Minibinder design against a low molecular weight phosphatase family protein

The target is a low molecular weight phosphatase family protein from Candidatus Saccharibacteria.

Target sequence: MKVLFVCYANIGRSQMAKALYNHFTGTNDADSAGVGVDENLPNANTIGQYDGIRNYSNRIRQAMLKYYDIDISNFRRTQLQPDVLSHYDLVVNIAEKQQTPIWLRGDNVIWWDVKDPGLHKEDQVIMDARKKIDAKVKQLIEISNSDGNFKSIDDQIDKEDKNV

Starting binder: QSPSEQKERLFDRLEFLLRQNSQALQQLFKSQERFEIAEGRGDRAAAREAGRRIARLERIRESLRAQIRQVLDELAAFQ

Structure prediction before any mutation:
């Protein structure tokens, strides 16, 4: 199953989700992107290139090594373009609600409500994001293997009023 | 002040500027949505108001990108 994981900067949440999905499945079926990549650190192309420039990318890289023995240094940051969404069986938005453009919606899009660790200095915010993404990725893989409903793990970015 | 202290100050300034740029992008997304809604219903006054806000946010973001570039250039000098 081709999956696109999306966050804001394409440094933390979406990179962790991509790495864990591919690691747990033994595939390269997951890609990642960010909605604000071109707006942040346009001079660096990989997570490793940002380590000496942005402390956040270093903390994410170190967490992936520590908990999973996965080196993401060569993972590239990719600016999300709207036309690529239809190339995937599933798109998982992990950006916060206020970081989400209106076009990042659709029948193949689900949302995981994860606080942006890049906006906070506390290591606990990274740990909380890592734990939630780990659990959600494992649930996604189980659903994929059983032909289940991916909406069951959607945190519902646009809560609907209760129908009368 | 020491080079280590100067480098740490540049990291703190970079993180501040990136946060400000993120907030500006979030406001830009809201203004673009408001513009599209106003255009779709023919509300010219609302569309012009949203358009002016988009233009202001683009200028703010251009200034932020210039400041981010300057900090990145200064950090590169420590390599």
């Amino acid at each position: 199953m081709k999956v696109l994981f999306v966050c804001y900067a394409n440094i933390g949440r979406s990179q962790m989700a991509k790495a864990l999905y591919n690691h747990f499945t033994g595939t390269n079926d997951a890609d990642s992107a960010g909605v604000g990549v071109d707006e942040n650190l346009p001079n660096a192309n990989t997570i490793g290139q940002y380590d000496g420039i942005r402390n956040y990318s270093n903390r994410i890289r170190q967490a992936m090594l520590k908990y999973y023995d996965i080196d993401i240094s060569n993972f590239r940051r990719t600016q999300l373009q709207p036309d690529v969404l239809s190339h995937y069986d599933l798109v998982v938005n992990i950006a916060e609600k206020q970081q989400t453009p209106i076009w990042l919606r659709g029948d193949n899009v689900i949302w995981w409500d994860v606080k942006d660790p890049g906006l906070h200095k506390e290591d606990q915010v990274i740990m909380d994001a890592r734990k939630k993404i780990d659990a959600k990725v494992k649930q996604l893989i189980e659903i994929s293997n059983s032909d289940g409903n991916f909406k069951s793990i959607d945190d519902q970015i646009d809560k609907e009023d209760k129908n009368v | 002040q020491s080079p280590s202290e100067q480098k740490e100050r540049l990291f703190d300034r970079l993180e501040f500027l990136l946060r400000q740029n993120s907030q500006a992008l979030q406001q830009l997304f809201k203004s673009q949505e408001r513009f599209e809604i106003a255009e779709g219903r023919g509300d010219r006054a609302a569309a012009r108001e949203a358009g002016r806000r988009i233009a202001r946010l683009e200028r703010i973001r251009e200034s932020l990108r210039a400041q981010i570039r300057q900090v990145l250039d200064e950090l590169a000098a420590f390599q």

All structures and outcomes here are predicted by a model, and none is measured.

The first mutant, F29H/R69S, gives a plain predicted loss against the starting binder, which serves as the baseline. Binder F29, on helix 1, rests against target Q99 and P101, while R69 on helix 2 only grazes the target. The mutant cannot be placed reliably, so its contacts are unknown, but the smaller, more polar histidine may cover the proline less well.

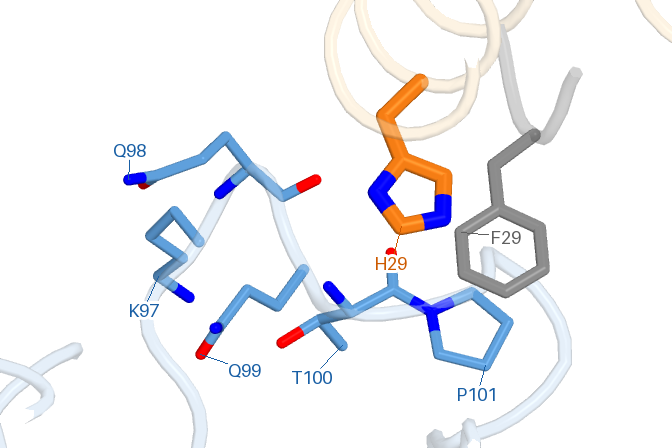
F29H beside target K97 through P101, with the old side chain gray, the new one orange and target residues blue. The close-ups each come from a single predicted structure, whose polar contacts are dashed; the text counts only contacts that most of the models share.

With E15R/L18Y/L25Q, computed binding goes down sharply. In the baseline's first helix, E15 forms a salt bridge with target R54, L18 lies against target N40, L41 and R54, and L25 meets target Y8. No dependable binding geometry emerges for the mutant. Setting an arginine opposite R54 while replacing both leucines with more polar residues plausibly undermines charge pairing and packing together.

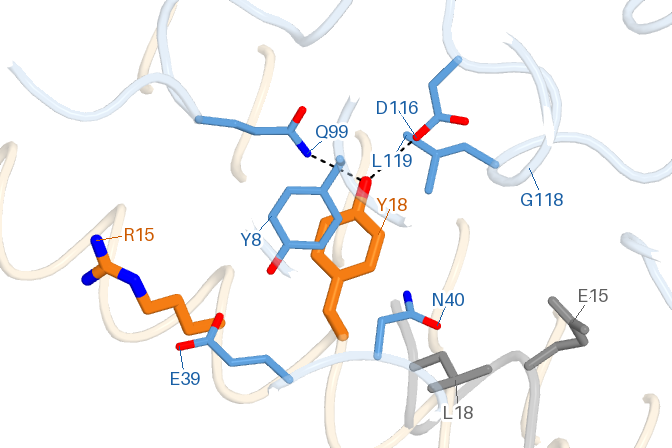
L18Y and E15R, with target residues including Y8, E39, N40 and L119.

R19K/S22M/Q26E comes out far ahead in the prediction. Binder S22 touches only target Y8, whereas the longer, nonpolar methionine also reaches L119. Binder E26 keeps the glutamine's contacts with target Q98 and Q99 and adds a hydrogen bond to Q99. K19 gives up the arginine's faint contact with target L119. Positions 22 and 26 are the likely contributors, though neither is tested alone. All three mutations enter the baseline.

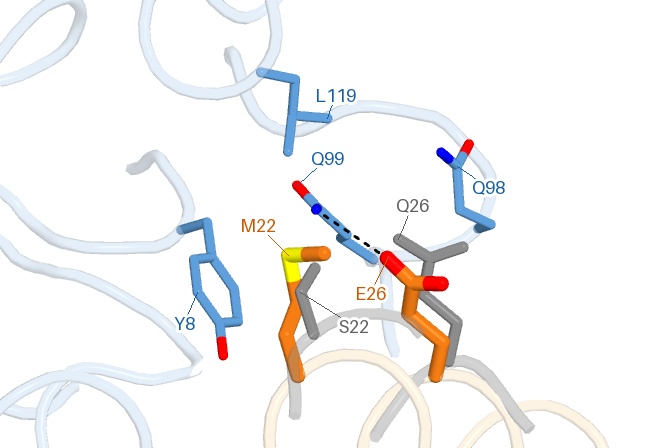
Q26E and S22M with target Y8, Q98, Q99 and L119.

E26Q/F29K brings a large predicted loss. It removes the glutamate that hydrogen-bonds to target Q99, along with the ring lying against target V35, Q99 and P101, and the model finds no convincing placement. Since the starting binder docks with Q26, suspicion falls on the lysine, a flexible, charged substitute for a flat hydrophobic ring.

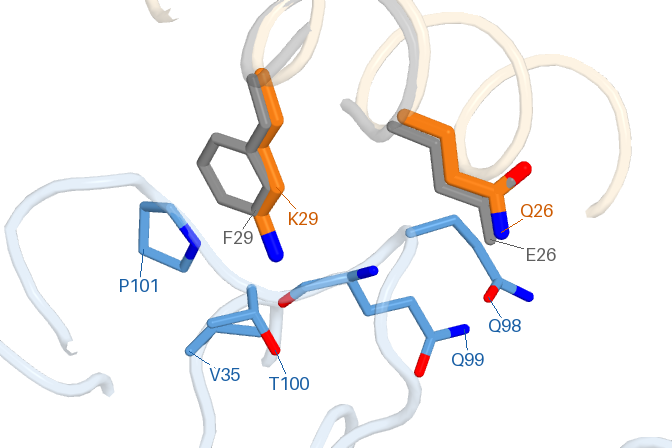
F29K and E26Q, overlaid on the earlier design's pose, with target V35 and Q98 through P101.

For E36Y/R56E/R65K, computed binding plainly goes up. Binder Y36 touches target I102 more lightly than the glutamate does, position 56 stays out of contact, and K65 drops the arginine's marginal contact with target D38 and E39. These contacts do not explain the gain. The three mutations are carried forward together.

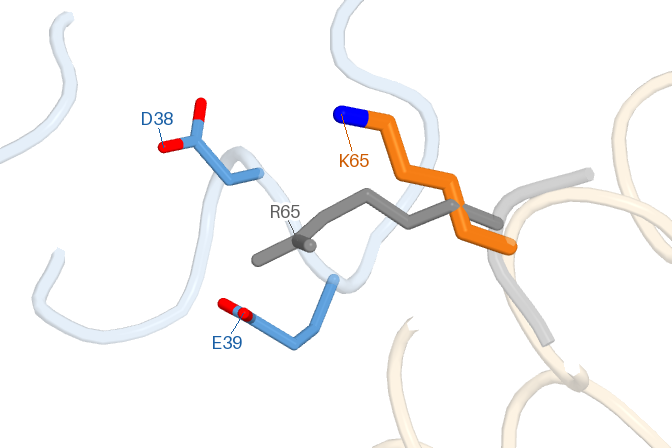
R65K with target D38 and E39.

I37E/E58N leaves the prediction about level. Neither binder position holds a contact with the target before or after, which probably explains the tolerance. Binder I68 picks up a contact with target P42, but the baseline stays as it is.

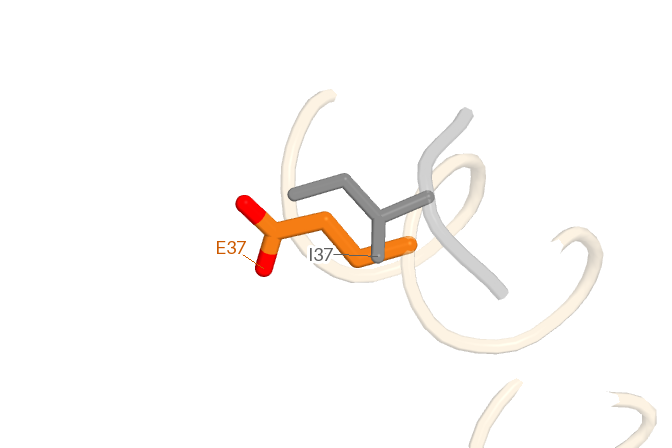
I37E, with no target residue near enough to draw.

E15F/M22W/E26G falls far behind in the prediction. Binder W22 spreads across target Y8, E96, Q98, Q99 and L119 and makes a backbone hydrogen bond with Q99. However, F15 lies against target I53 and R54 without the salt bridge, and G26 loses the glutamate's hydrogen bond to Q99. Glycine also tends to destabilize a helix. The wider packing apparently cannot offset these costs, and tryptophan's own effect remains unknown.

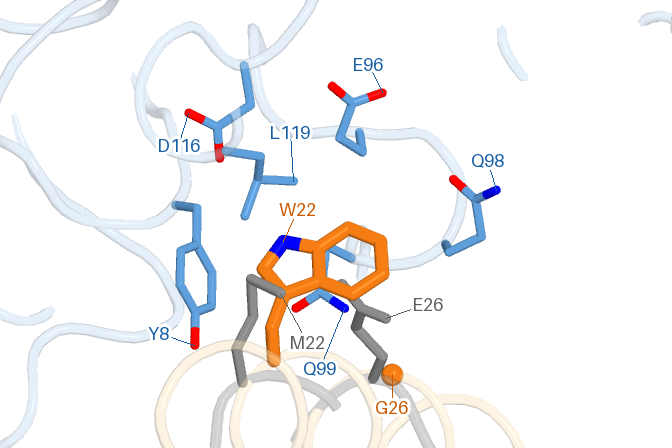
M22W and E26G with target Y8, E96, Q98, Q99, D116 and L119.

N21R/E74Q produces a large predicted loss. Binder N21, on helix 1, hydrogen-bonds to the backbone of target E39, and the arginine trades that bond for a salt bridge with the same residue. Position 74 is away from the target in both forms. The exchange looks chemically reasonable, and the contacts alone do not account for so steep a drop.

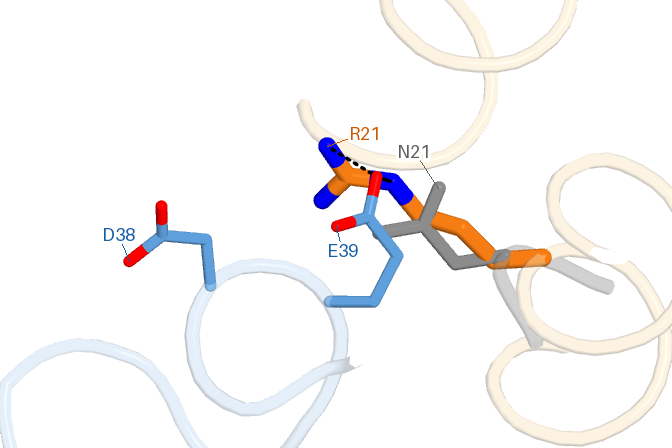
N21R with target D38 and E39.

Computed binding goes down plainly with F11Y/E26A/R61K. Binder Y11 sits more fully against target I53 and R54 than the phenylalanine does, K61 preserves the salt bridge to target E39, and binder E8 and D12 now pair with R54. Alanine at 26, though, retains target Q98 and loses Q99, including the hydrogen bond. That is the most evident cost, although it is not isolated.

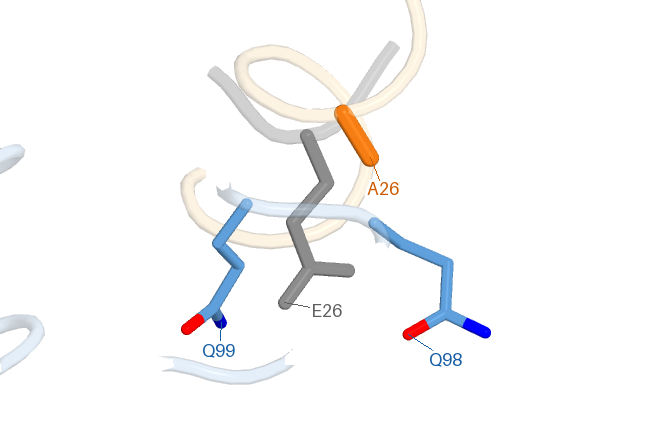
E26A with target Q98 and Q99.

M22K/R41A/E74Q also comes out plainly behind in the prediction. Binder K22 keeps target Y8 and forms a salt bridge with D116, but gives up the methionine's contact with L119. Binder positions 41 and 74 remain off the interface. Nonpolar contact may be worth more here than a charge pair, though E74Q has now appeared in two losing mutants and could contribute.

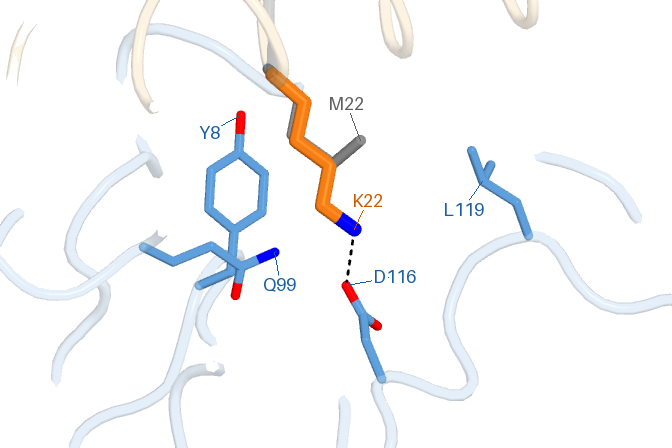
M22K with target Y8, Q99, D116 and L119.

N21R/I68T gives a plain predicted gain. Binder R21 again replaces the asparagine's hydrogen bond to the backbone of target E39 with a salt bridge, and this time it also hydrogen-bonds to the backbone of target D38. T68 sheds the isoleucine's slight contact with E39. Arginine suits this acidic patch chemically, but its opposite outcome alongside E74Q suggests that the accompanying mutation or the exact geometry matters. Both mutations join the baseline.

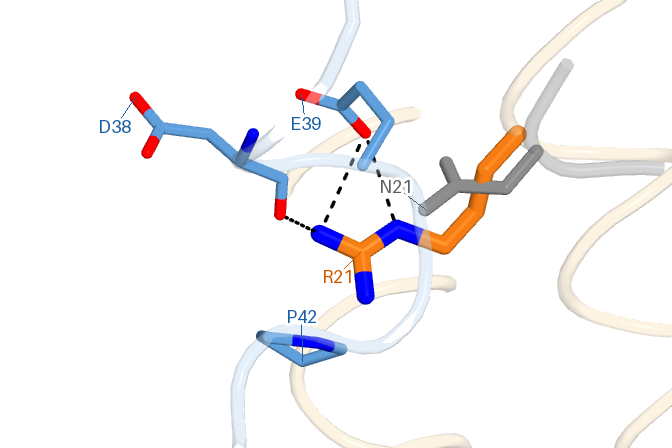
N21R with target D38, E39 and P42.

With E26D/K30W/E33Y, the predicted loss is large. The shorter binder D26 still meets target Q98 but no longer reaches Q99. Y33 keeps the glutamate's contact with target I102 while forfeiting its salt bridge to R105, and W30, at a position previously out of contact, only brushes target Q98. The binder settles differently, perhaps because these polar anchors are gone. Negative charge alone does not seem to suffice at 26.

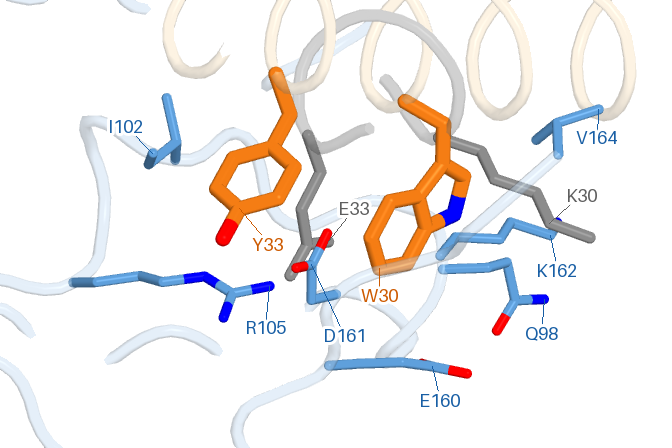
E33Y and K30W, with target residues including Q98, I102 and R105.

R41A/Q70D makes no real difference to computed binding, and the baseline stands. Neither binder position engages the target in either form. This makes R41A a less likely cause of the loss seen with M22K/R41A/E74Q.

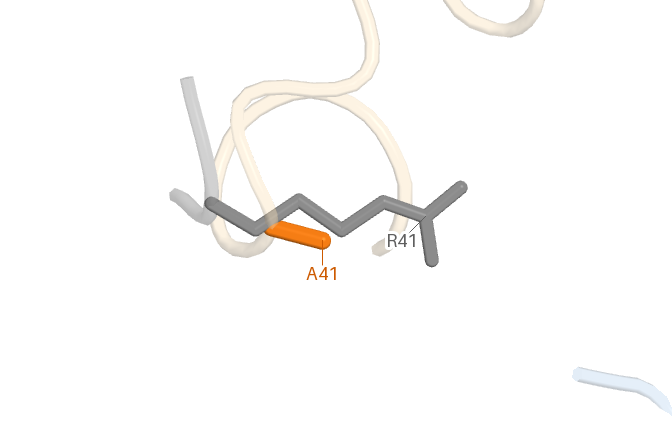
R41A, with no target residue within drawing range.

E15V/L18E comes out plainly behind in the prediction. Binder V15 stays against target I53 but cannot form the salt bridge to R54. E18 leaves the leucine's hydrophobic partners, target L41 and I53, to hydrogen-bond with Y8 and touch L119. The binder moves, and its R21 loses the bond to target D38. New salt bridges from binder E8 and D12 to target R54 apparently do not compensate.

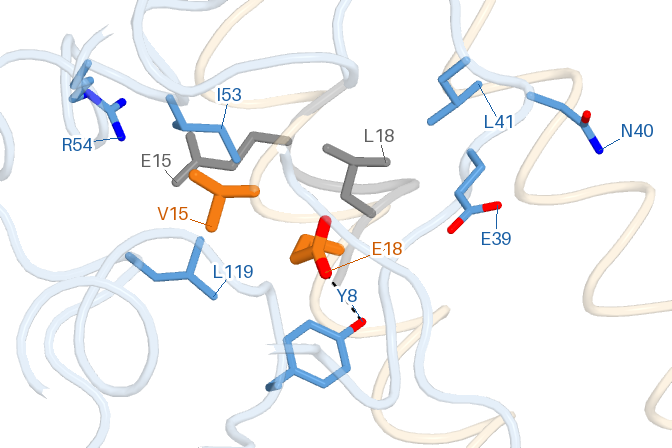
L18E and E15V, with target residues including Y8, L41, I53, R54 and L119.

The prediction is essentially unchanged for S2T/K7E/Q32E, which is not carried forward. Binder positions 2 and 7, near the N-terminus, stay clear of the target, and E32 loses only the glutamine's glancing contact with target I102. These peripheral sites appear to accept added negative charge.

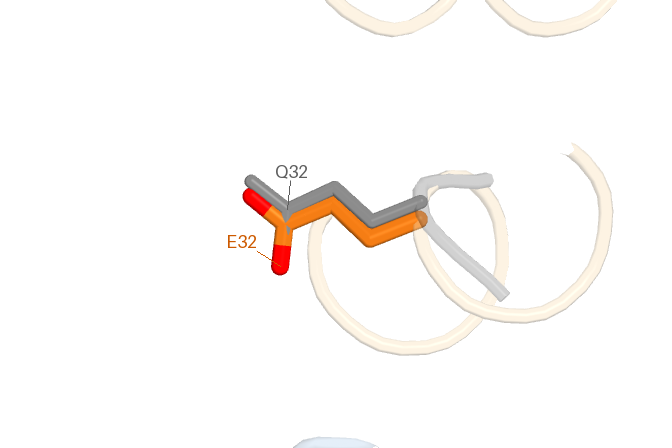
Q32E, with no target residue close enough to show.

Computed binding goes down steeply for E26R/E33Q/R61I. In the baseline, binder E26 hydrogen-bonds to target Q99, E33 pairs with target R105, and R61 pairs with target E39. The mutant reverses or removes the charge at each site and cannot be docked with confidence. The combined loss of polar pairing is a plausible cause.

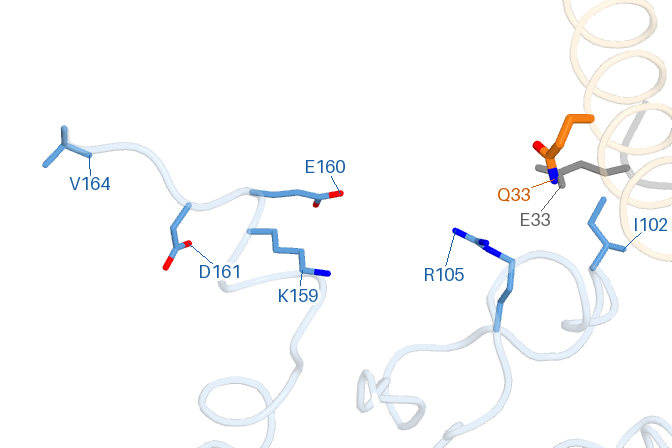
E33Q, with target residues including I102, R105 and E160.

E15I/Q32R/E33N shows a large predicted loss. Binder I15 lies against target I53 and R54, and N33 still touches target I102, but the glutamates' salt bridges to target R54 and R105 are gone. R32 finds no lasting partner, and the binder changes position. Keeping contact at 15 and 33 seems insufficient without the complementary charges.

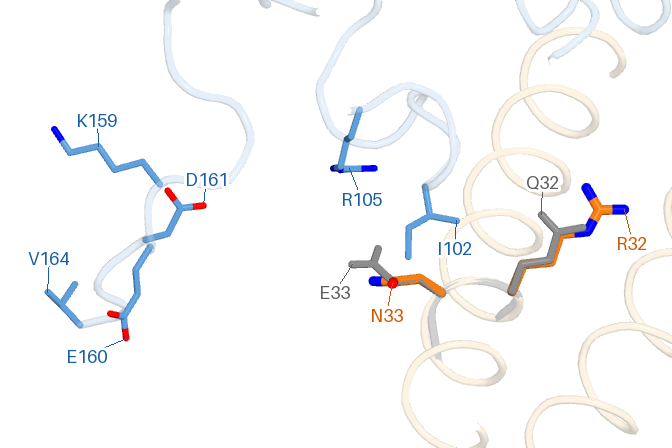
E33N and Q32R, with target residues including I102, R105 and E160.

The best design overall is the N21R/I68T mutant, which carries R19K/N21R/S22M/Q26E/E36Y/R56E/R65K/I68T relative to the start. It comes out far ahead of the starting binder in the prediction, with a confidently modelled interface.

Final binder: QSPSEQKERLFDRLEFLLKQRMQALEQLFKSQERFYIAEGRGDRAAAREAGRRIAELERIRESLKAQTRQVLDELAAFQ

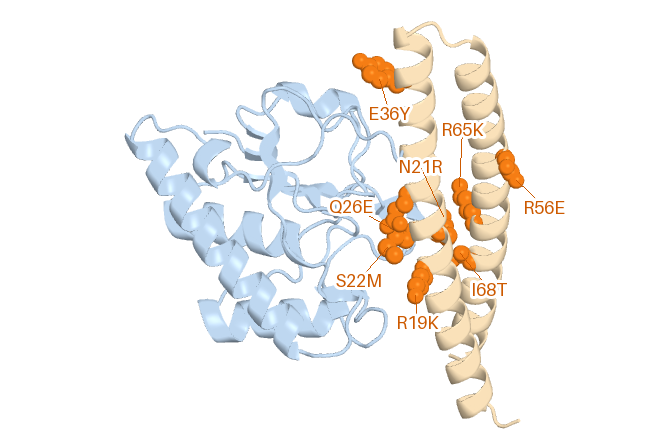
The final complex, with the target pale blue, the binder pale orange and side chains that differ from the start as orange spheres.

The predictions favor a binder whose first helix carries most of the interface, mixing nonpolar packing with well-placed charges. The nonpolar side chains are leucine at binder 14 and 18, which together cover target I53 and L41, methionine at 22 for target Y8 and L119, and phenylalanine at 29 for target Q99 and P101. Binder R34 and Y36 add contacts with target V164 and I102 respectively, though their individual value is unknown.

Among the charges, the predictions favor glutamate at binder 15 for target R54, at 26 for the hydrogen bond to target Q99, and at 33 for target R105. Target E39 is met by binder R21 and, from helix 2, R61, with the caveat that R21 comes out ahead in only one of the two mutants that introduce it.

The changes to avoid, by these predictions, are replacing any of those three glutamates, even with aspartate at 26, and putting charged or more polar residues at binder 18, 22 or 29. Extra contacts elsewhere repeatedly fail to make up for such changes, while binder positions 2, 7, 32, 37, 41, 58 and 70 tolerate some substitution. Because every mutant combines mutations, these preferences are inferred from patterns across mutants and are not established for any single residue.